# A minibinder against an NAD(P)H-dependent oxidoreductase

The surface this binder covers on its target, an NAD(P)H-dependent oxidoreductase, combines a largely polar loop and helix near the N-terminus, neighbouring strand residues, and loops bearing aromatic side chains. All complexes here are modelled, so every outcome is a prediction rather than a measurement.

Target sequence: MKTLVILAHPDITNSRVNRRWKEELHRHAEDVHIHELYEAYPDWNIDVVREQKLLEAYDHIILQFPLYWYSYPPLLKKWLDDVFTHGWAYGSKGKRLHGKRMGLAITIGDKQENYAKGAPIGYSVEELMAPFKASMNHVGVTALPHYAVYGASFQASDQEIDQSSMNYIQYIQTSKSDLIRKME

Starting binder, 71 residues: GMTAEEFKKLVIERAKTLPDPEGRELLKKMVKHINNPKPFAAAAEALKSDDQEVRDRALSYLINKMDYKLQ

The predicted pose of the binder on its target:
Amino acid sequence: MKTLVILAHPDITNSRVNRRWKEELHRHAEDVHIHELYEAYPDWNIDVVREQKLLEAYDHIILQFPLYWYSYPPLLKKWLDDVFTHGWAYGSKGKRLHGKRMGLAITIGDKQENYAKGAPIGYSVEELMAPFKASMNHVGVTALPHYAVYGASFQASDQEIDQSSMNYIQYIQTSKSDLIRKME
Amino acid sequence: GMTAEEFKKLVIERAKTLPDPEGRELLKKMVKHINNPKPFAAAAEALKSDDQEVRDRALSYLINKMDYKLQ
């Protein structure tokens, strides 16, 4: 069983964390397929049929992206808007995503302590994922626990980033193993 | 085009005129991690302006975009 990673980063060359995670995923290519949205669509003309056929081939899907204004990078949002169509993703005949599992692998520029009640942001990352969870409910997909790394712009050390890439692989493998056990 | 080292020097030098101490600190901490300055070419050109308001707007833009791209 392979995992599909939808990677949405607008400038991977400058990324500290998303680039390192991509490098680590490439070392696991027998288990992981990477689809980079910004690379595939530099003109933002999303090929809906191609994306739908790609999604149909996987039961385990991870959206990997930096958290911009507490949400998706704009091309990832556009991908959701364009690809998750009536009669395919939702509606009485729209069951093509049913039974799949999808999780978020998020990089966050700011400190973890700022994401709590009483802290400057006032919400946890889990709470900020409510729109994603609602979207998954609407299309019949199980939303997995998220994976997140904080301080991604400068606070995290190179060693912490390396460790996060190994932990990311463990997160993917654990999610895949749980799916296999559920199917038994 | 401009090298990553030339870009870093330009940003650090121009940040000295930014009246925001927090913004100055963010620029210093982030710019050292930039590998490819090409996405910032327009901002880098604006930093060479004789107009302080133009330079300050370019620095503000760079704070946001470096934070985004470094993630």
């Amino acid at each position: 069983m392979k995992t599909l990673v939808i990677l949405a980063h607008p400038d991977i060359t400058n990324s500290r964390v998303n680039r390192r995670w991509k490098e680590e995923l490439h070392r696991h290519a027998e288990d992981v397929h990477i689809h980079e949205l910004y690379e595939a669509y530099p003109d933002w003309n999303i090929d809906v049929v191609r994306e739908q056929k790609l999604l149909e081939a996987y039961d385990h899907i991870i959206l990997q992206f930096p958290l911009y204004w507490y949400s998706y990078p704009p091309l990832l949002k556009k991908w959701l808007d364009d690809v998750f169509t009536h009669g395919w993703a939702y509606g009485s005949k729209g069951k093509r995503l049913h039974g799949k599992r999808m999780g978020l692998a998020i990089t966050i520029g700011d400190k973890q302590e700022n994401y709590a009640k009483g802290a400057p942001i006032g919400y946890s990352v889990e709470e900020l994922m409510a729109p994603f969870k609602a979207s998954m409910n609407h299309v019949g997909v199980t939303a997995l626990p998220h994976y997140a790394v904080y301080g991604a712009s400068f606070q995290a050390s190179d060693q912490e980033i390396d460790q996060s890439s190994m932990n990311y692989i463990q997160y993917i493998q654990t999610s895949k193993s749980d799916l296999i056990r559920k199917m038994e | 085009g401009m090298t990553a080292e030339e870009f870093k020097k330009l940003v650090i030098e121009r940040a000295k005129t930014l009246p925001d101490p927090e913004g100055r600190e963010l620029l210093k901490k982030m710019v050292k991690h930039i590998n490819n300055p090409k996405p910032f070419a327009a901002a880098a050109e604006a930093l060479k302006s004789d107009d302080q308001e133009v330079r300050d707007r370019a620095l503000s833009y760079l704070i946001n975009k470096m934070d985004y791209k470094l993630q």

Each step applies mutations to the template, the best binder so far. Mutated positions always belong to the binder.

## The central loop and the C-terminal end

Step 1. Loop residue N35 hydrogen-bonds to target T13 and N14, while L70, in helix 4, lies against target R16 and S153. What follows from N to L at position 35 with L to K at position 70?

Result: The variant is a far poorer predicted binder, with no reliable placement on the target. This pair alone cannot show which mutation is responsible.

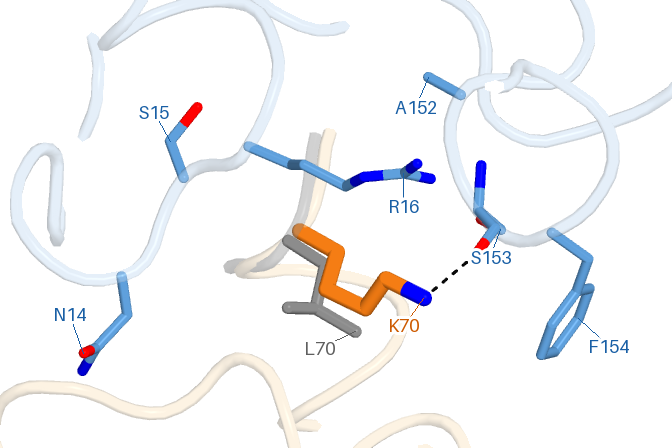
L to K at position 70 near target R16 and S153, with the old side chain gray, the new one orange and target residues blue. Each close-up shows one of several predicted models, with close polar atoms joined by dashes; a bond that most other predictions lack is treated as absent in the text.

Step 2. Binder I34 rests on target N14, beside N35 and its hydrogen bonds. How does the loop take I to N at position 34 and N to S at position 35?

Result: It is far inferior by the score, and its docking is uncertain. Lost nonpolar contact or an altered loop shape may be the cause.

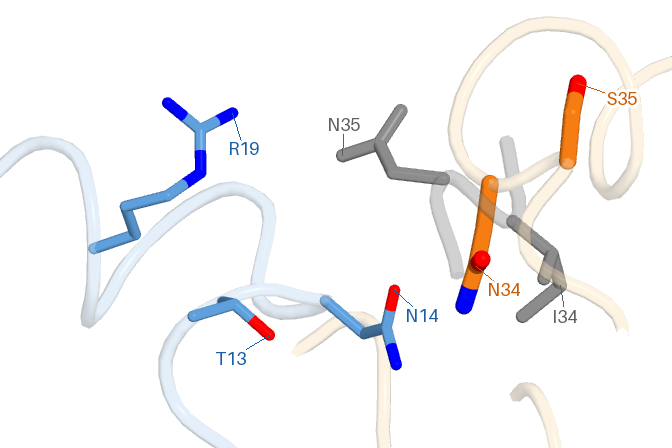
I to N at position 34 and N to S at position 35, near target T13 and N14.

Step 3. L70 touches target R16, and the terminal Q71 fits against target P66, G109 and A152. What about L to H at position 70 with Q to T at position 71?

Result: Predicted binding is far poorer. No dependable complex emerges, so contacts cannot separate the two effects.

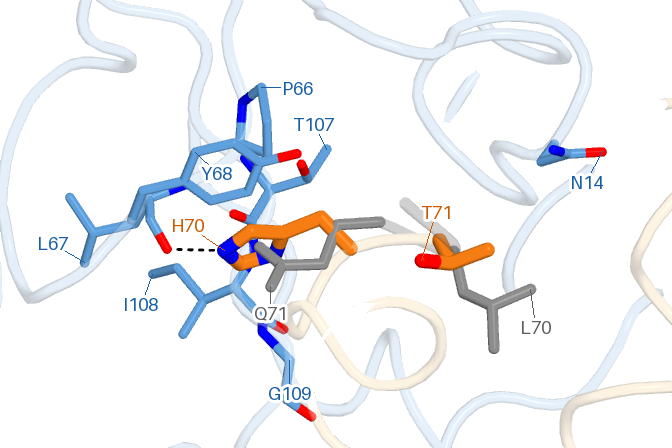
L to H at position 70 and Q to T at position 71, near target N14, P66 and G109.

Step 4. Binder Y68 meets the target's own Y68 and hydrogen-bonds to target W69, while I34 touches target N14. What comes of I to Y at position 34 with Y to L at position 68?

Result: This is a poorer predicted binder, without a trustworthy pose. Either added bulk in the loop or the missing ring could matter.

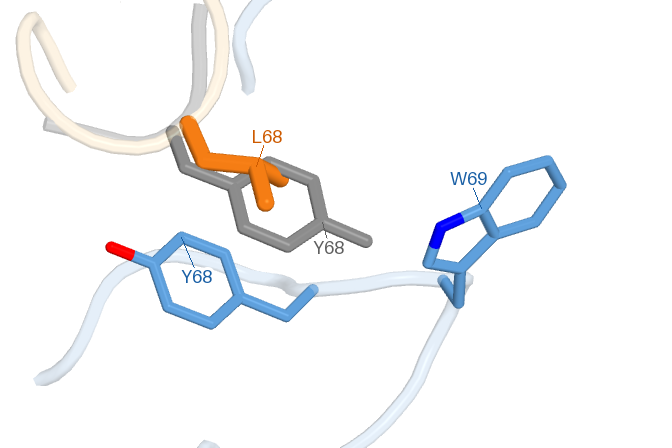
Y to L at position 68, near target Y68 and W69.

Step 5. K29, in helix 2, leans on target F154, and L70 on target R16 and S153. How do K to L at position 29 and L to Y at position 70 fare?

Result: By the score, the pair is far inferior. The binding mode is unresolved, though tyrosine may be too large for leucine's place.

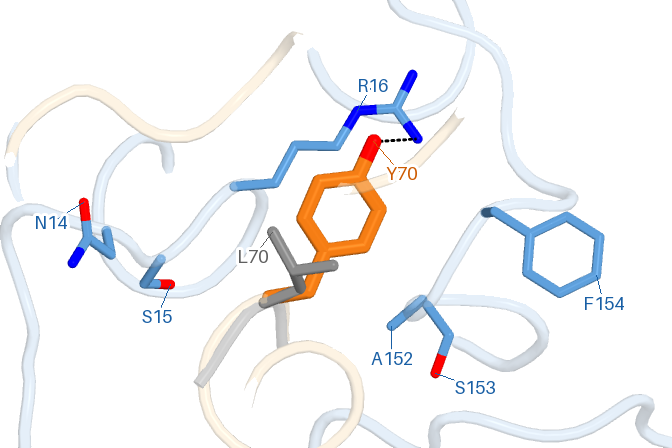
L to Y at position 70, near target R16, S153 and F154.

Step 6. Besides its side-chain contacts, L70 shares a backbone hydrogen bond with target R16. What does L to K at position 70 do alone?

Result: It makes a far poorer predicted binder that cannot be placed reliably. Lysine probably gives up a snug nonpolar fit while bringing positive charge toward target R16.

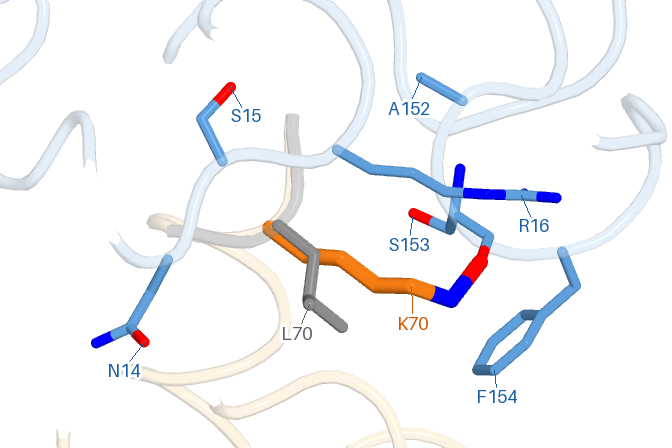
L to K at position 70, near target R16 and S153.

Step 7. Loop residue P39 only grazes target D11 and N14, whereas Q71 sits against target P66, G109 and A152. What happens with P to I at position 39 and Q to F at position 71?

Result: The design is far inferior by the score and lacks a convincing pose. Proline may brace the loop, or phenylalanine may crowd the terminus.

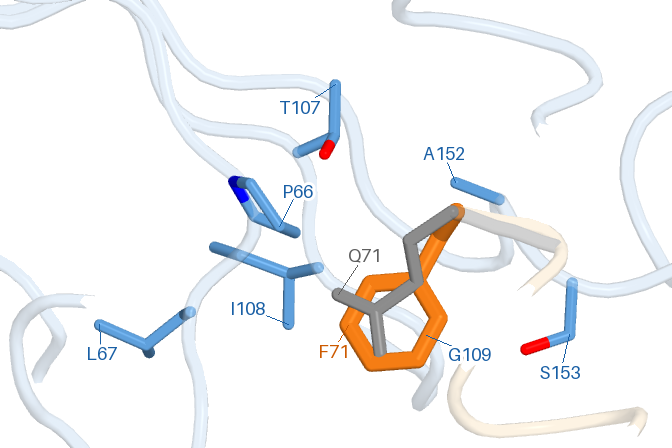
Q to F at position 71, near target P66, G109 and A152.

Step 8. Binder Y68 bonds to target W69, and L70 adjoins target R16. Where do Y to F at position 68 and L to E at position 70 lead?

Result: They give a far poorer predicted binder with no settled geometry. Phenylalanine lacks the hydroxyl and glutamate may suit leucine's niche badly, but their shares are unknown.

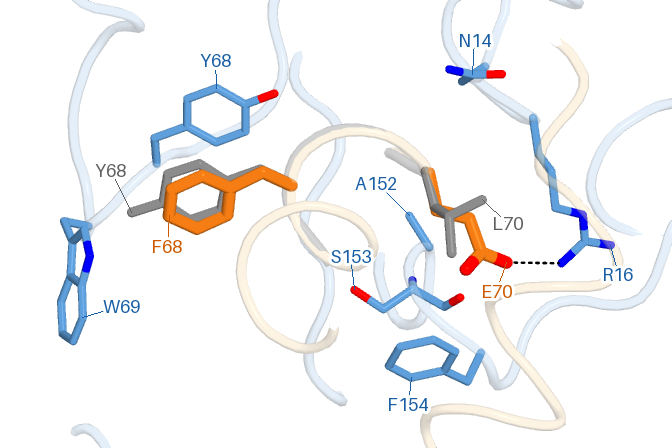
Y to F at position 68 and L to E at position 70, near target R16, Y68 and W69.

Step 9. N35 hydrogen-bonds to the backbone of target T13 and, through its own backbone, to target N14. What does N to R at position 35 bring?

Result: This is a better predicted binder and becomes the template. R35 keeps both bonds and lies along target T13 and R19. Its longer reach may outweigh the like charge of R19.

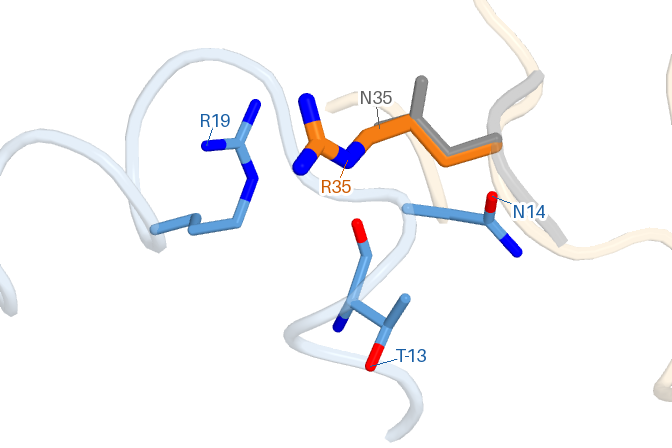
N to R at position 35, near target T13, N14 and R19.

Step 10. R35 contacts target T13 and R19, and Q71 now bonds to the backbone of target L67. What about R to L at position 35 with Q to L at position 71?

Result: The score is about level, so the template stays. L35 retains only the backbone bond to target N14, and binder H33 leaves target F154. L71 loses the L67 bond but reaches target Y68 and S153, perhaps compensating.

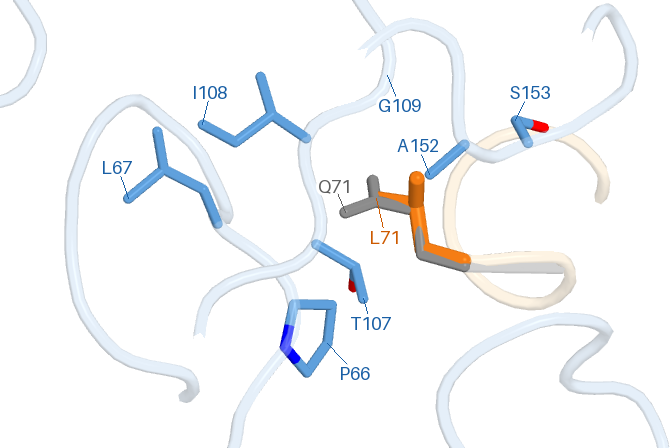
Q to L at position 71, near target P66, T107 and S153.

Step 11. I34 still rests on target N14, and L70 on target R16 and S153. How does this template take I to E at position 34 with L to Y at position 70?

Result: Predicted binding is far poorer, with no credible docking. Two aliphatic contacts change together, and either could account for it.

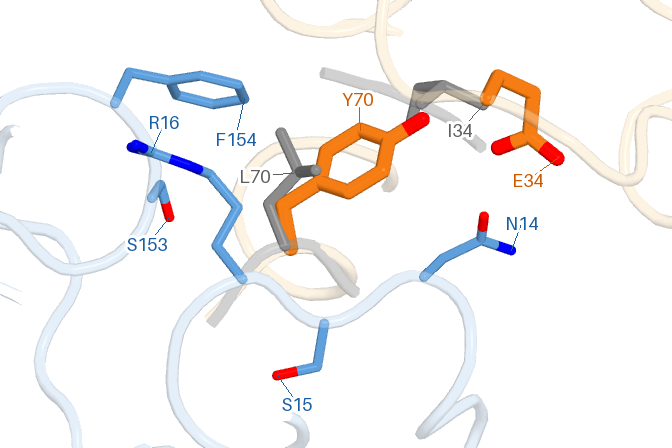
I to E at position 34 and L to Y at position 70, near target N14 and R16.

## Around target D11 and the aromatic loops

Step 12. K69, in helix 4, forms a salt bridge with target D11, while Q71 makes backbone-to-backbone bonds with target V17 and N18. What follows from K to R at position 69 and Q to T at position 71?

Result: The variant is a comparable predicted binder and is not kept. R69 preserves the bridge. T71 loses those backbone pairings but keeps other bonds and its packing, and binder D67 loses a backbone bond to target S153. Threonine's acceptability here suggests that histidine was the problem in step 3.

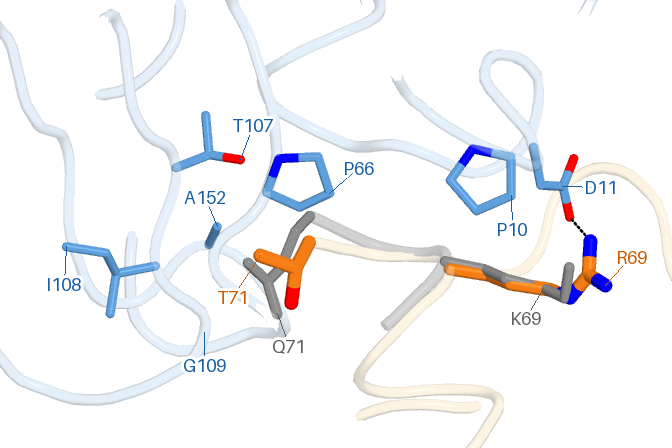
K to R at position 69 and Q to T at position 71, near target D11, P66 and T107.

Step 13. K29 lies against the ring of target F154. Does K to R at position 29 matter?

Result: The score hardly moves, and the template stands. R29 touches the same ring, presumably because both side chains have long stems. Binder R35 stops packing against target T13 without evident cost.

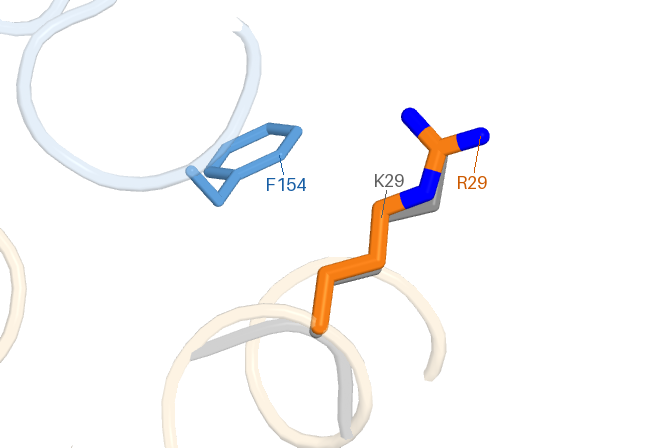
K to R at position 29, beside target F154.

Step 14. Loop residue N36 bonds through its backbone to target N14, and K69 pairs with target D11. What comes of N to D at position 36 with K to E at position 69?

Result: Predicted binding is about the same, and neither mutation is kept. D36 holds the backbone bond. E69 bonds to the backbone of target D11 despite their like charges, and binder Q71 gains a bond to target T107. The salt bridge appears dispensable.

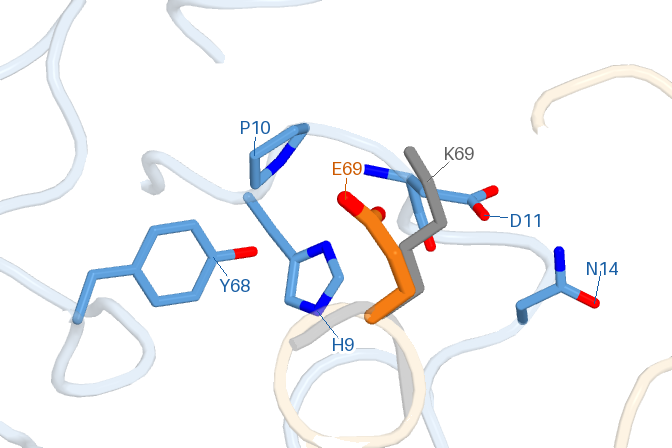
K to E at position 69, near target H9 and D11.

Step 15. Alongside its salt bridge, K69 makes backbone bonds to target H9 and S15. How does K to S at position 69 fare?

Result: Superior by the score, it becomes the template. S69 keeps those bonds and hydrogen-bonds to target D11. Binder P39 now presses on D11 too, while R35 loses its packing against target T13. Since the long charged residues perform alike here, a small polar one may simply fit more closely.

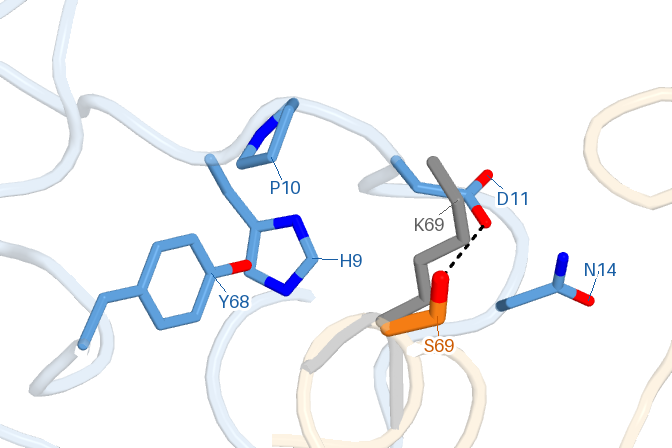
K to S at position 69, near target H9 and D11.

Step 16. H33, in helix 2, touches target R16, and binder Y68 engages target Y68 and W69. What happens with H to Y at position 33 and Y to R at position 68?

Result: The pair makes a better predicted binder and is carried forward. Y33 spans target R16 and F154, while R68 keeps contact with target Y68 but lacks the W69 bond. Binder Q71 trades contacts with target L67, T107 and I108 for a bond to the backbone of G109. The added aromatic contact may help, though neither mutation is tested alone.

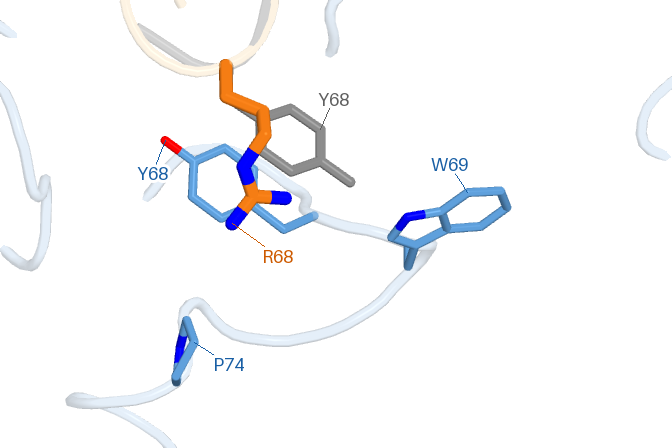
Y to R at position 68, near target Y68, W69 and P74.

## The loop beside target N14

Step 17. N36 reaches target N14 only through its backbone. What does N to D at position 36 do by itself?

Result: It is roughly equal by the score, leaving the template in place. D36 makes the same bond, which probably depends little on this side chain.

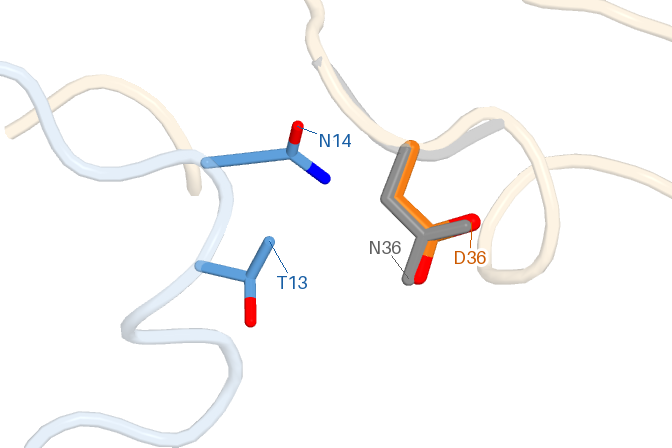
N to D at position 36, near target T13 and N14.

Step 18. N36 has that bond to target N14, while R57, in helix 4, makes no lasting target contact. What about N to D at position 36 with R to K at position 57?

Result: This is a better predicted binder, and both mutations are kept. Comparison with step 17 points to K57, alone or together with D36. Neither residue changes its contacts, so the interface does not explain the gain.

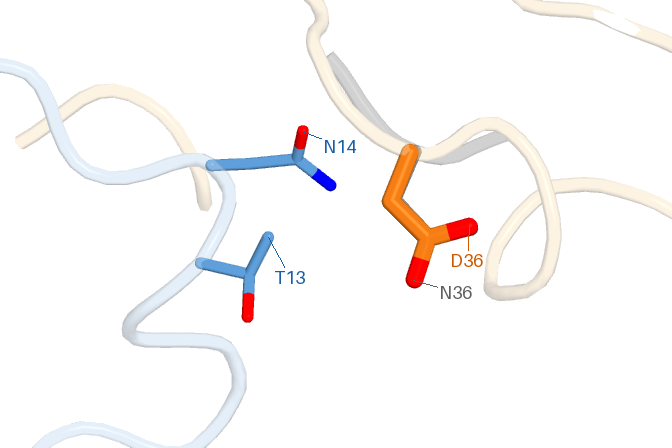
N to D at position 36, beside target T13 and N14.

## What this surface asks of a binder

The best design comes from step 18. It carries Y33, R35, D36, K57, R68 and S69, and is a far better predicted binder than the start.

Final sequence: GMTAEEFKKLVIERAKTLPDPEGRELLKKMVKYIRDPKPFAAAAEALKSDDQEVRDKALSYLINKMDRSLQ

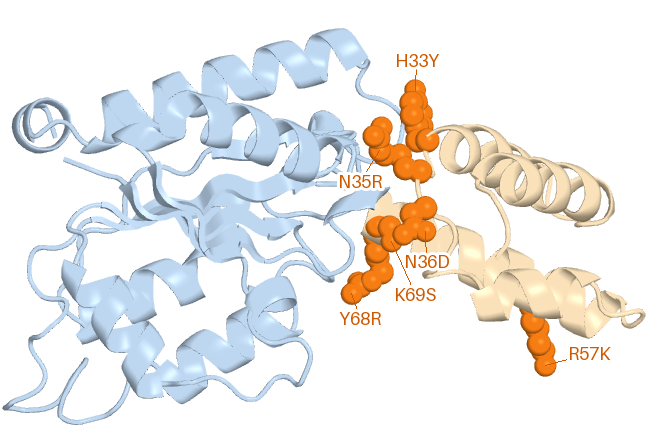
The final complex, with the target pale blue, the binder pale orange and side chains that differ from the start as orange spheres.

The predictions favor a binder whose residues 67 to 71 make backbone hydrogen bonds across the site, with leucine at position 70 against target R16 and S153. They prefer a small polar serine at position 69, facing target D11. In the combinations tried, position 68 accepts tyrosine or arginine, and position 71 accepts glutamine, leucine or threonine.

Elsewhere, the favored design covers target F154 with binder L26, K29, M30 and Y33. Its loop sets isoleucine at position 34 against target N14 and a long arginine at position 35 along target T13 and R19, although leucine there is tolerated alongside L71.

The clearest thing to avoid is a charged or aromatic residue at position 70, though only lysine is tested alone. Replacing I34, or combining I39 with F71, also goes with poorer predicted binding, on the evidence of paired mutations only.